# Shaping a minibinder for UPF0225 protein HNO83_13795

The surface this binder covers is made mostly of loops, with some helical residues and a little strand. It mixes prolines and an aromatic ring with charged side chains, and belongs to UPF0225 protein HNO83_13795 from Actinomycetes.

Target sequence, possibly one domain of the protein: MTSRCPCLSGETYDACCGPLHRGEPAPTAERLMRSRFSAFALGDAGYLLRSWHPSTRPSALELDPGLTWYRLDIEHAERGGPFDRDGVVAFTAYYKGSERGSVHEVSRFVREGRDWFYLDALTAP

Starting binder, 66 residues: QKLSEFKKYYQKMKKLYKKELKRRKELLKKGKEEDYFSEEELEEMFEIWMKNPKWDFNVKIKPLLQ

Structure prediction before any mutation:
């Protein structure tokens, strides 16, 4: 995919989230968060489930095909750096379908081995 | 100038890696395994991070330097 990455990092998909979708580990919680937003935008439920921590992972995930996820604003991050075991990323994600809307979440991330995983939300939309 | 900024970023990140390595050695001496990564794990984490250091520079640092 030669277009800009859906996560709006300013890089192409193949230079940003693509490698992570293909199995390379994320270096930070924010990078994982961006890769998950890109997966929502691309309809890749498999990646969303793989990057979800097993302790909180749902048994199934249904994505709404009527939604277009088109913008991600990363608002704040605490820890989640290259050498941390956990981190928190606050963001707002924007979508459109029959109506426009957004989701604000403060998401927790944990690292096991070399891999970061989405854990859960501290605040629900 | 872009190359010079990237070299400063790289040296900053290498310094953080060395600081973390020292911190992990201290935790090992104290037996605090909940915060422990082995030297091999820390080296792998650094290599994962440095695989695309330009991305982190362009996304996180460069906009902040404006």
């Amino acid at each position: 995919m030669t277009s800009r990455c859906p996560c709006l990092s300013g890089e192409t998909y193949d230079a940003c989230c693509g490698p992570l979708h293909r199995g390379e580990p994320a270096p930070t919680a924010e990078r994982l968060m961006r890769s998950r937003f890109s997966a929502f935008a691309l309809g890749d439920a498999g990646y969303l489930l793989r990057s979800w921590h097993p302790s909180t992972r749902p048994s199934a995930l249904e994505l709404d095909p009527g939604l277009t996820w088109y913008r991600l604003d990363i608002e704040h991050a605490e820890r989640g750096g290259p050498f941390d075991r956990d981190g928190v990323v606050a963001f707002t994600a924007y979508y459109k379908g029959s109506e426009r809307g957004s989701v604000h979440e403060v998401s927790r991330f944990v690292r096991e081995g070399r891999d970061w995983f989405y854990l859960d939300a501290l605040t629900a939309p | 100038q872009k190359l010079s900024e990237f070299k400063k970023y790289y040296q900053k990140m290498k310094k953080l890696y060395k600081k973390e390595l020292k911190r992990r050695k201290e935790l090992l001496k104290k037996g605090k395994e909940e915060d422990y990564f082995s030297e091999e794990e820390l080296e792998e984490m650094f290599e994962i991070w440095m695989k695309n250091p330009k991305w982190d520079f362009n996304v996180k640092i460069k906009p902040l330097l404006q």

All structures and binding outcomes here come from computation, not measurement.

The binder has two helices joined by a loop, and at first the model cannot place it reliably on the target. Each mutant is made from, and compared with, the best design so far, called the reference. Residues belong to the binder unless marked as the target's.

## 1. What do Y17→M, E41→D and W49→Y do?

The modelled interaction stays about the same, so the start remains the reference. In this mutant, M17 in helix 1 lies against target P82 and F83. In helix 2, Y49 meets target P27, T28 and P82, while D41 has no consistent partner. These contacts bring no clear advantage.

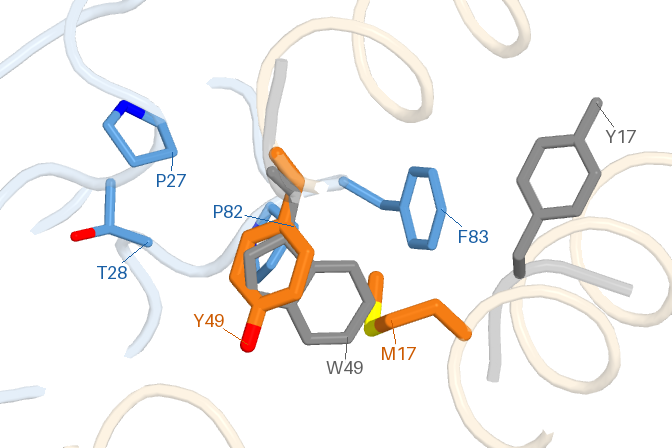
W49→Y and Y17→M near target P27, T28, P82 and F83, with old side chains gray, new ones orange and target residues blue. Here and below, any dashes link polar atoms that lie close in one sampled model; the text follows the consensus of the predictions, so the two can differ.

## 2. What follows from D35→E and N52→H?

The modelled interaction gets stronger, and both mutations enter the new reference. H52 in helix 2 rests on target P19 and hydrogen-bonds to target E24, as suits a ring with polar nitrogens. Loop residue E35 makes no lasting contact, so histidine is the likelier contributor, though neither mutation is tested alone.

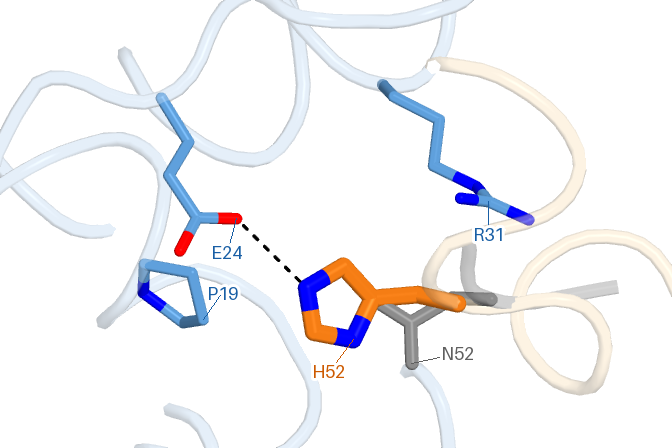
N52→H beside target P19, E24 and R31.

## 3. How do L16→F, E35→W and Y36→D fare?

They weaken the modelled interaction, and the binder's placement becomes uncertain. In the reference, L16 in helix 1 and E35 have no regular target partner, and loop residue Y36 only grazes target R85. Such sparse contacts do not explain the loss.

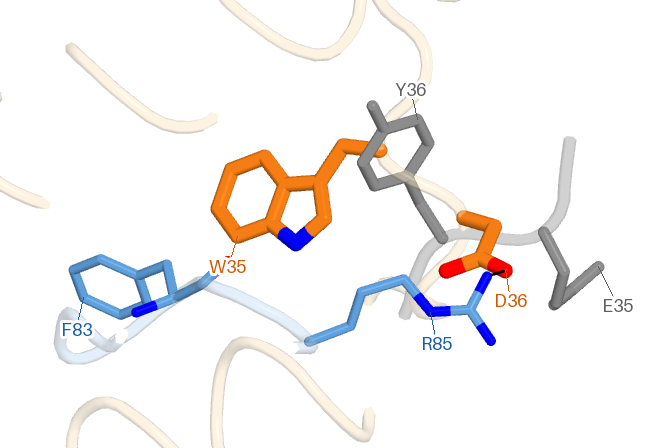
Y36→D and E35→W with target F83 and R85.

## 4. What happens with F37→W, E44→L and F46→L?

The modelled interaction gets much weaker, with no dependable pose. Beforehand, loop residue F37 leans on target R85. In helix 2, E44 forms a salt bridge with target R114, and F46 touches target F83. Leucine cannot keep that bridge, and resizing the two aromatic residues may spoil their fit.

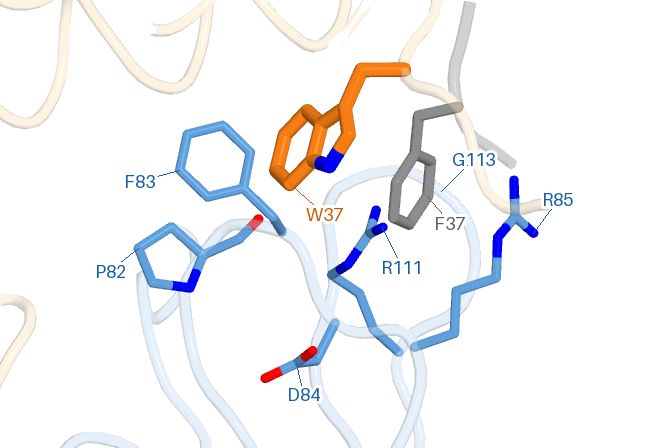
F37→W among target P82, F83, D84, R85, R111 and G113.

## 5. What is the effect of M45→N and D56→T?

This helix 2 pair makes the modelled interaction weaker and the pose unreliable. M45 lies against target F83 and R111 in the reference, while D56 pairs with the positive charge of target R31. Losing methionine's greasy reach, aspartate's charge or both could account for it.

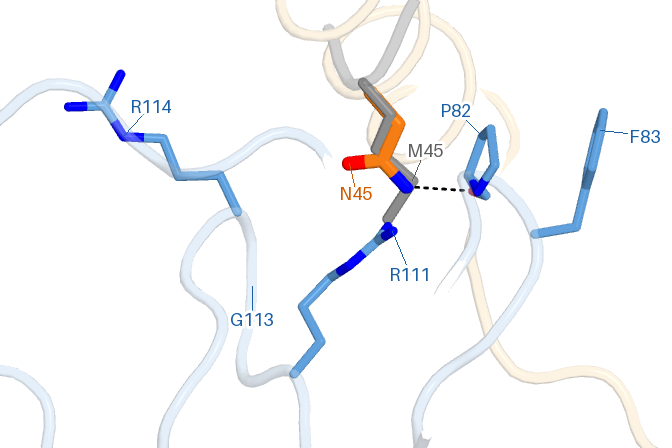
M45→N near target P82, F83, R111, G113 and R114.

## 6. Where do H52→I and W55→V lead?

They lead to a weaker modelled interaction and no settled placement. Isoleucine cannot make the hydrogen bond from H52 to target E24. Further along helix 2, W55 covers target C16 and R31, a span probably too wide for valine.

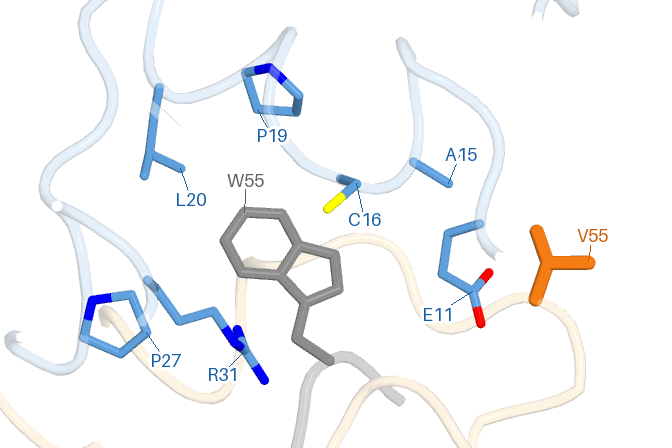
W55→V, overlaid on the reference pose, with target residues including C16, P19 and R31.

## 7. How does the binder respond to E20→V, E35→Q and F37→R?

Its modelled interaction becomes far weaker, and its position is unresolved. Neither glutamate has a steady target contact in the reference, whereas F37 sits against target R85. An arginine there may repel its new neighbour, although this mutant cannot separate the three changes.

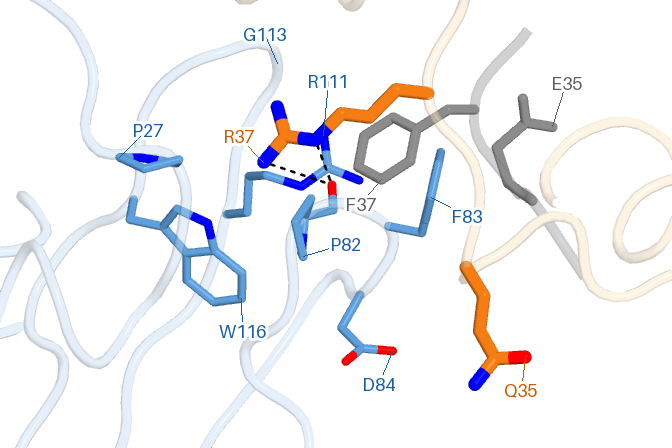
F37→R and E35→Q with target residues including F83, D84 and R111.

## 8. What comes of I48→K, K51→T and L65→Y?

The modelled interaction weakens, leaving no trustworthy pose. Of these helix 2 residues, I48 nestles against target P25, P27 and R114, K51 brushes target E24, and L65 has no stable contact. Lysine at 48 plausibly suits neither the nonpolar prolines nor the positive arginine.

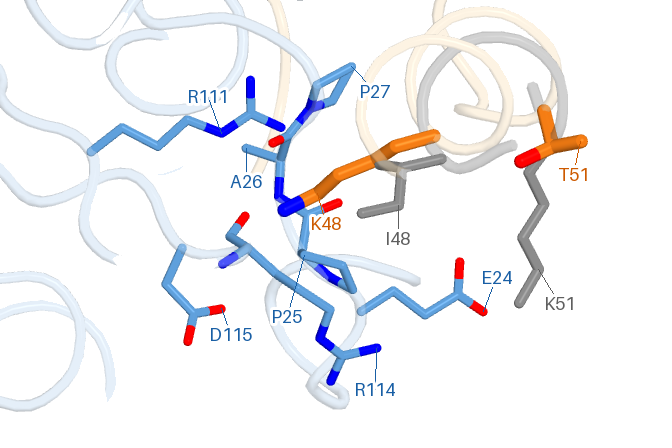
I48→K and K51→T, overlaid on the reference pose, near target E24, P25, P27 and R114.

## 9. What do E44→Y, W55→T and V59→K change?

The modelled interaction is weaker, and the binder cannot be placed with confidence. Tyrosine removes the charge that E44 offers target R114, and threonine lacks the broad ring that W55 lays on target C16 and R31. Either loss may matter. V59, also in helix 2, has no persistent contact to lose.

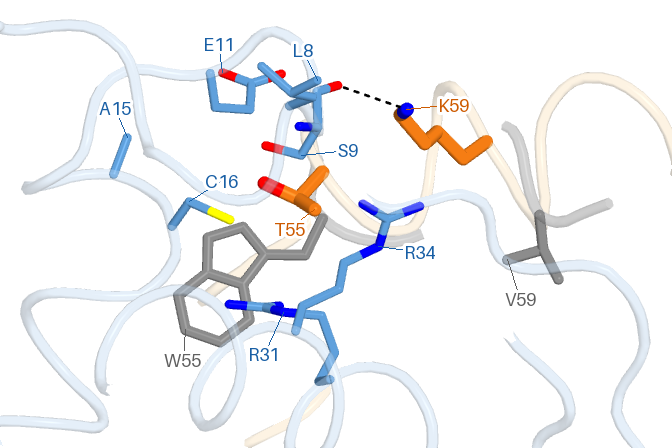
W55→T and V59→K with target residues including S9, E11, C16 and R31.

## 10. How do L42→V and Q66→L turn out?

They give a weaker modelled interaction and an uncertain pose. L42 in helix 2 touches target F83 in the reference, while Q66 at the chain's end has no regular partner. Valine is shorter than leucine and less suited to helices, which may explain the result.

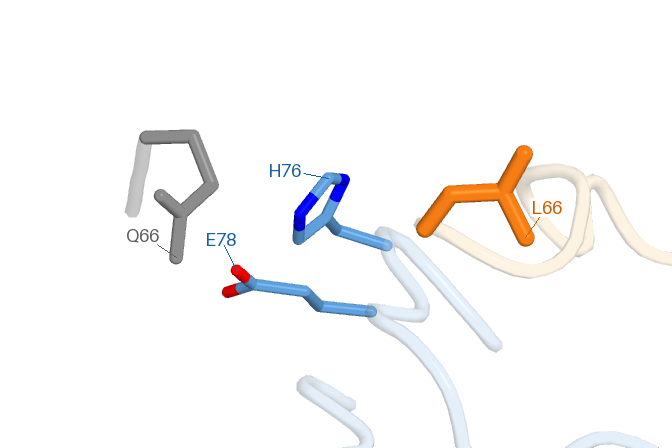
Q66→L, overlaid on the reference pose, near target H76 and E78.

## 11. What happens with I48→H and K62→A?

The modelled interaction weakens sharply, and no reliable placement remains. K62 in helix 2 does not consistently reach the target, so suspicion falls on position 48. A flat, polar histidine may fit poorly where isoleucine meets target P25, P27 and R114.

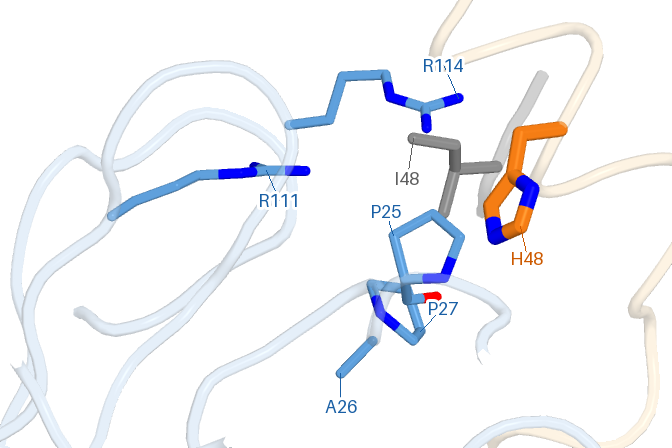
I48→H, overlaid on the reference pose, beside target P25, A26, P27, R111 and R114.

## 12. What is the effect of Y36→F and I48→V?

A weaker modelled interaction results, with the pose in doubt. Y36, which only skims target R85, loses its hydroxyl, and I48 loses one carbon. Together with mutants 8 and 11, this suggests that the patch at target P25 and P27 is sensitive to both size and polarity, though position 48 never changes alone.

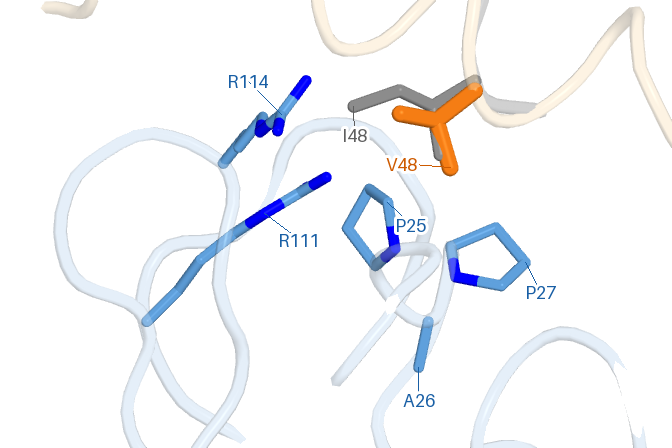
I48→V beside target P25, A26, P27, R111 and R114.

## 13. How do R24→K and M45→N fare?

The modelled interaction gets weaker, and the binder has no clear position. R24 in helix 1 has no steady target partner in this reference. As in mutant 5, asparagine may fail to replace the packing of M45 against target F83 and R111.

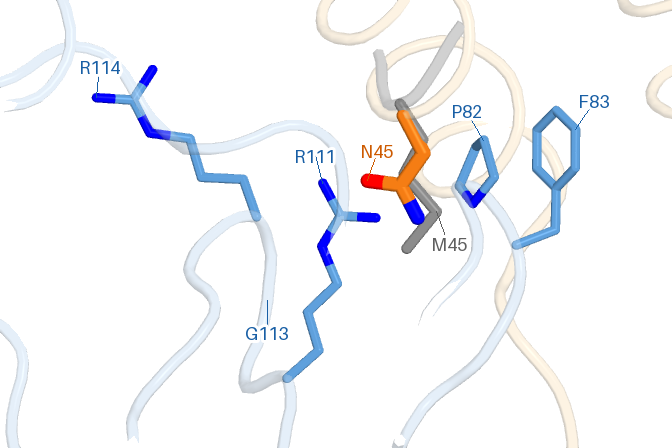
M45→N with target P82, F83, R111, G113 and R114.

## 14. What follows from Y17→R and D56→V?

Together they weaken the modelled interaction and unsettle the pose. Y17 gives up a ring that rests on target F83, and D56 gives up the charge behind its salt bridge to target R31. Either change could be responsible.

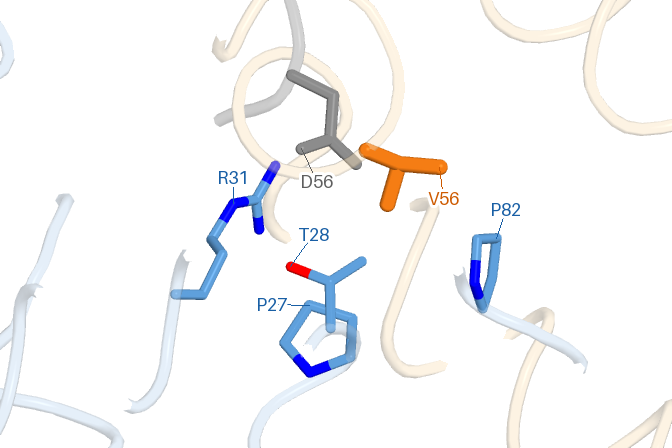
D56→V, overlaid on the reference pose, near target P27, T28, R31 and P82.

## 15. What comes of Y17→M, M45→N and W49→Y?

The modelled interaction gets much stronger. This mutant becomes the reference, keeping E35 and H52.

Where Y17 meets target F83, flexible M17 reaches both target P82 and F83. Position 45 leaves target F83 but stays against target R111, and its new amide hydrogen-bonds to that arginine and to the backbone of target G113. Y49 contacts target T28 and P82, whereas W49 covers target P27, P82 and F83.

The binder also shifts. L21 and R24 now lie against target F83, with R24 hydrogen-bonding to its backbone, while H52 lets go of target P19 and E24.

M45→N accompanies losses in mutants 5 and 13, and the other two mutations bring no gain in mutant 1. The benefit therefore seems to depend on the combination, perhaps because smaller side chains let the binder settle where N45 can form its bonds.

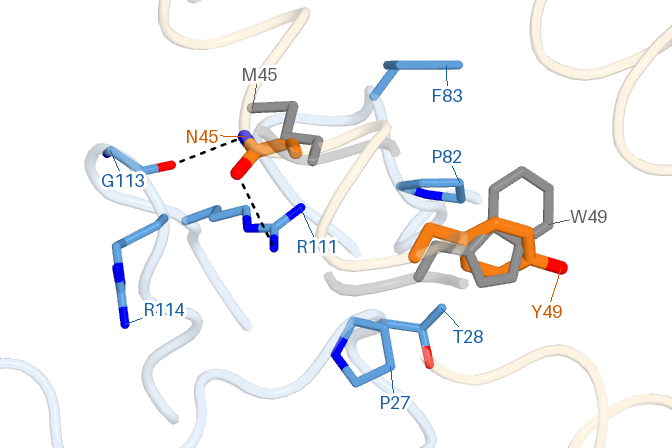
M45→N and W49→Y among target P27, T28, P82, F83, R111, G113 and R114.

## 16. What do R24→K, K32→V and K60→H do?

They make the modelled interaction much weaker. K24 still touches target F83 but lacks arginine's hydrogen bond to that backbone and its salt bridge to target D84. In helix 2, K60 bridges to target E30, despite the like charge of target R34 nearby; H60 only brushes target E30, G80 and G81. Loop position 32 has no regular contact either way.

Elsewhere, N58 leaves target E11, V59 leaves target S9, and H52 regains its bond to target E24. The lost charge pairs are plausible causes.

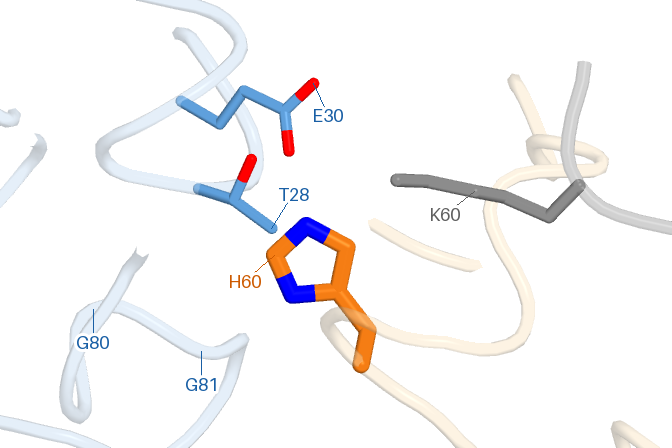
K60→H, with the reference binder overlaid on the new pose, near target T28, E30, G80 and G81.

## 17. Where do K32→V and E33→D lead?

The modelled interaction is far weaker, without a dependable pose. Neither loop residue steadily touches the target in the reference, so contacts do not explain this. A change in loop shape is one possibility.

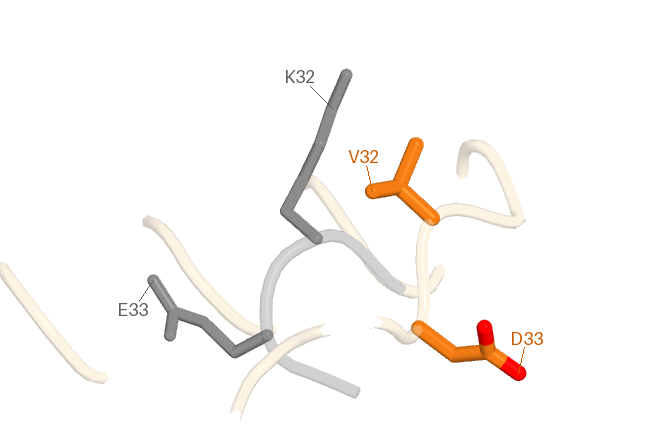
K32→V and E33→D, with no target residue near enough to draw.

## 18. How do R24→K and E41→D turn out?

The modelled interaction weakens greatly. Lysine again stays against target F83 but loses the backbone hydrogen bond and the bridge to target D84, suggesting that arginine's longer, forked head is needed to make both. D41 loses the faint touch of E41 on target G113.

N45 also loses its bond to target G113, H52 leaves target P27 while bonding to target E24, and W55 leaves target S9. The decline cannot be assigned to position 24 alone.

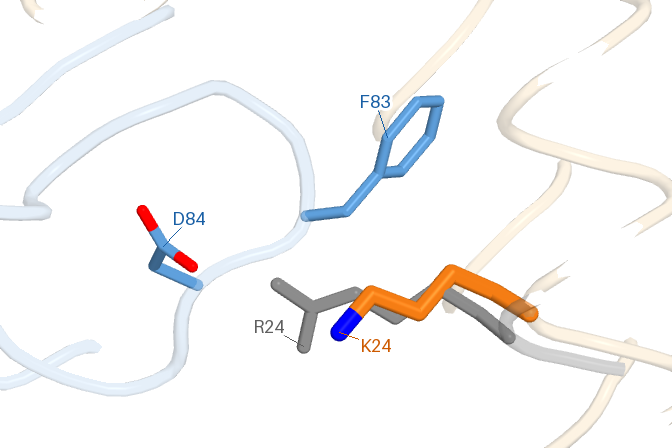
R24→K beside target F83 and D84.

## 19. What happens with R24→E, F37→D and F46→W?

A much weaker modelled interaction follows, and the placement becomes unreliable. R24→E puts a negative charge where arginine pairs with target D84. F37→D adds another, removing a ring that lies against target D84, R85, R111 and G113. Repulsion is plausible, and tryptophan may also crowd the spot where F46 meets target F83.

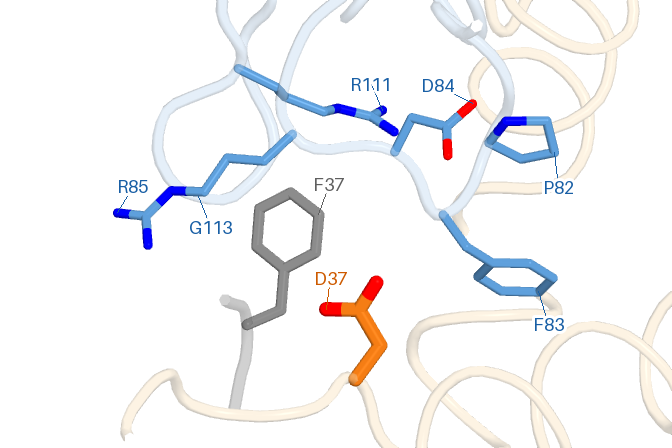
F37→D, overlaid on the reference pose, among target P82, F83, D84, R85, R111 and G113.

## What the predictions favor

The best design is mutant 15, whose modelled interaction is far stronger than the start's. It carries Y17→M, D35→E, M45→N, W49→Y and N52→H.

Final sequence: QKLSEFKKYYQKMKKLMKKELKRRKELLKKGKEEEYFSEEELEENFEIYMKHPKWDFNVKIKPLLQ

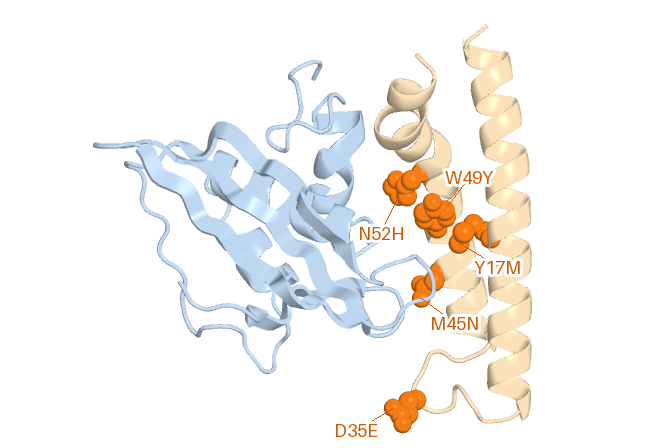
The final complex, with the target pale blue, the binder pale orange and side chains that differ from the start as orange spheres.

The predictions favor a binder that surrounds target P82 and F83 with nonpolar and aromatic side chains, here M17, L21, F46 and Y49. Polar partners flank this patch: arginine at 24 for target D84 and the backbone of target F83, and asparagine at 45 for target R111 and G113. That asparagine is favored only alongside M17 and Y49.

The confidently predicted interface also uses phenylalanine at 37 against target R85 and its neighbours, isoleucine at 48 on target P25 and P27, histidine at 52 on target P27, and tryptophan at 55 across target S9, E11, C16, R31 and R34. Acidic E44 pairs with target R114, and basic K60 with target E30.

Because mutations always come in groups, preferences at single positions remain inferences. The predictions argue against replacing R24, even with lysine; putting charge or extra bulk at 37; making 48 smaller or polar; shrinking 55; or removing the charges at 44 and 60. They also favor leaving loop positions 32 and 33 alone, although neither has a lasting contact with the target.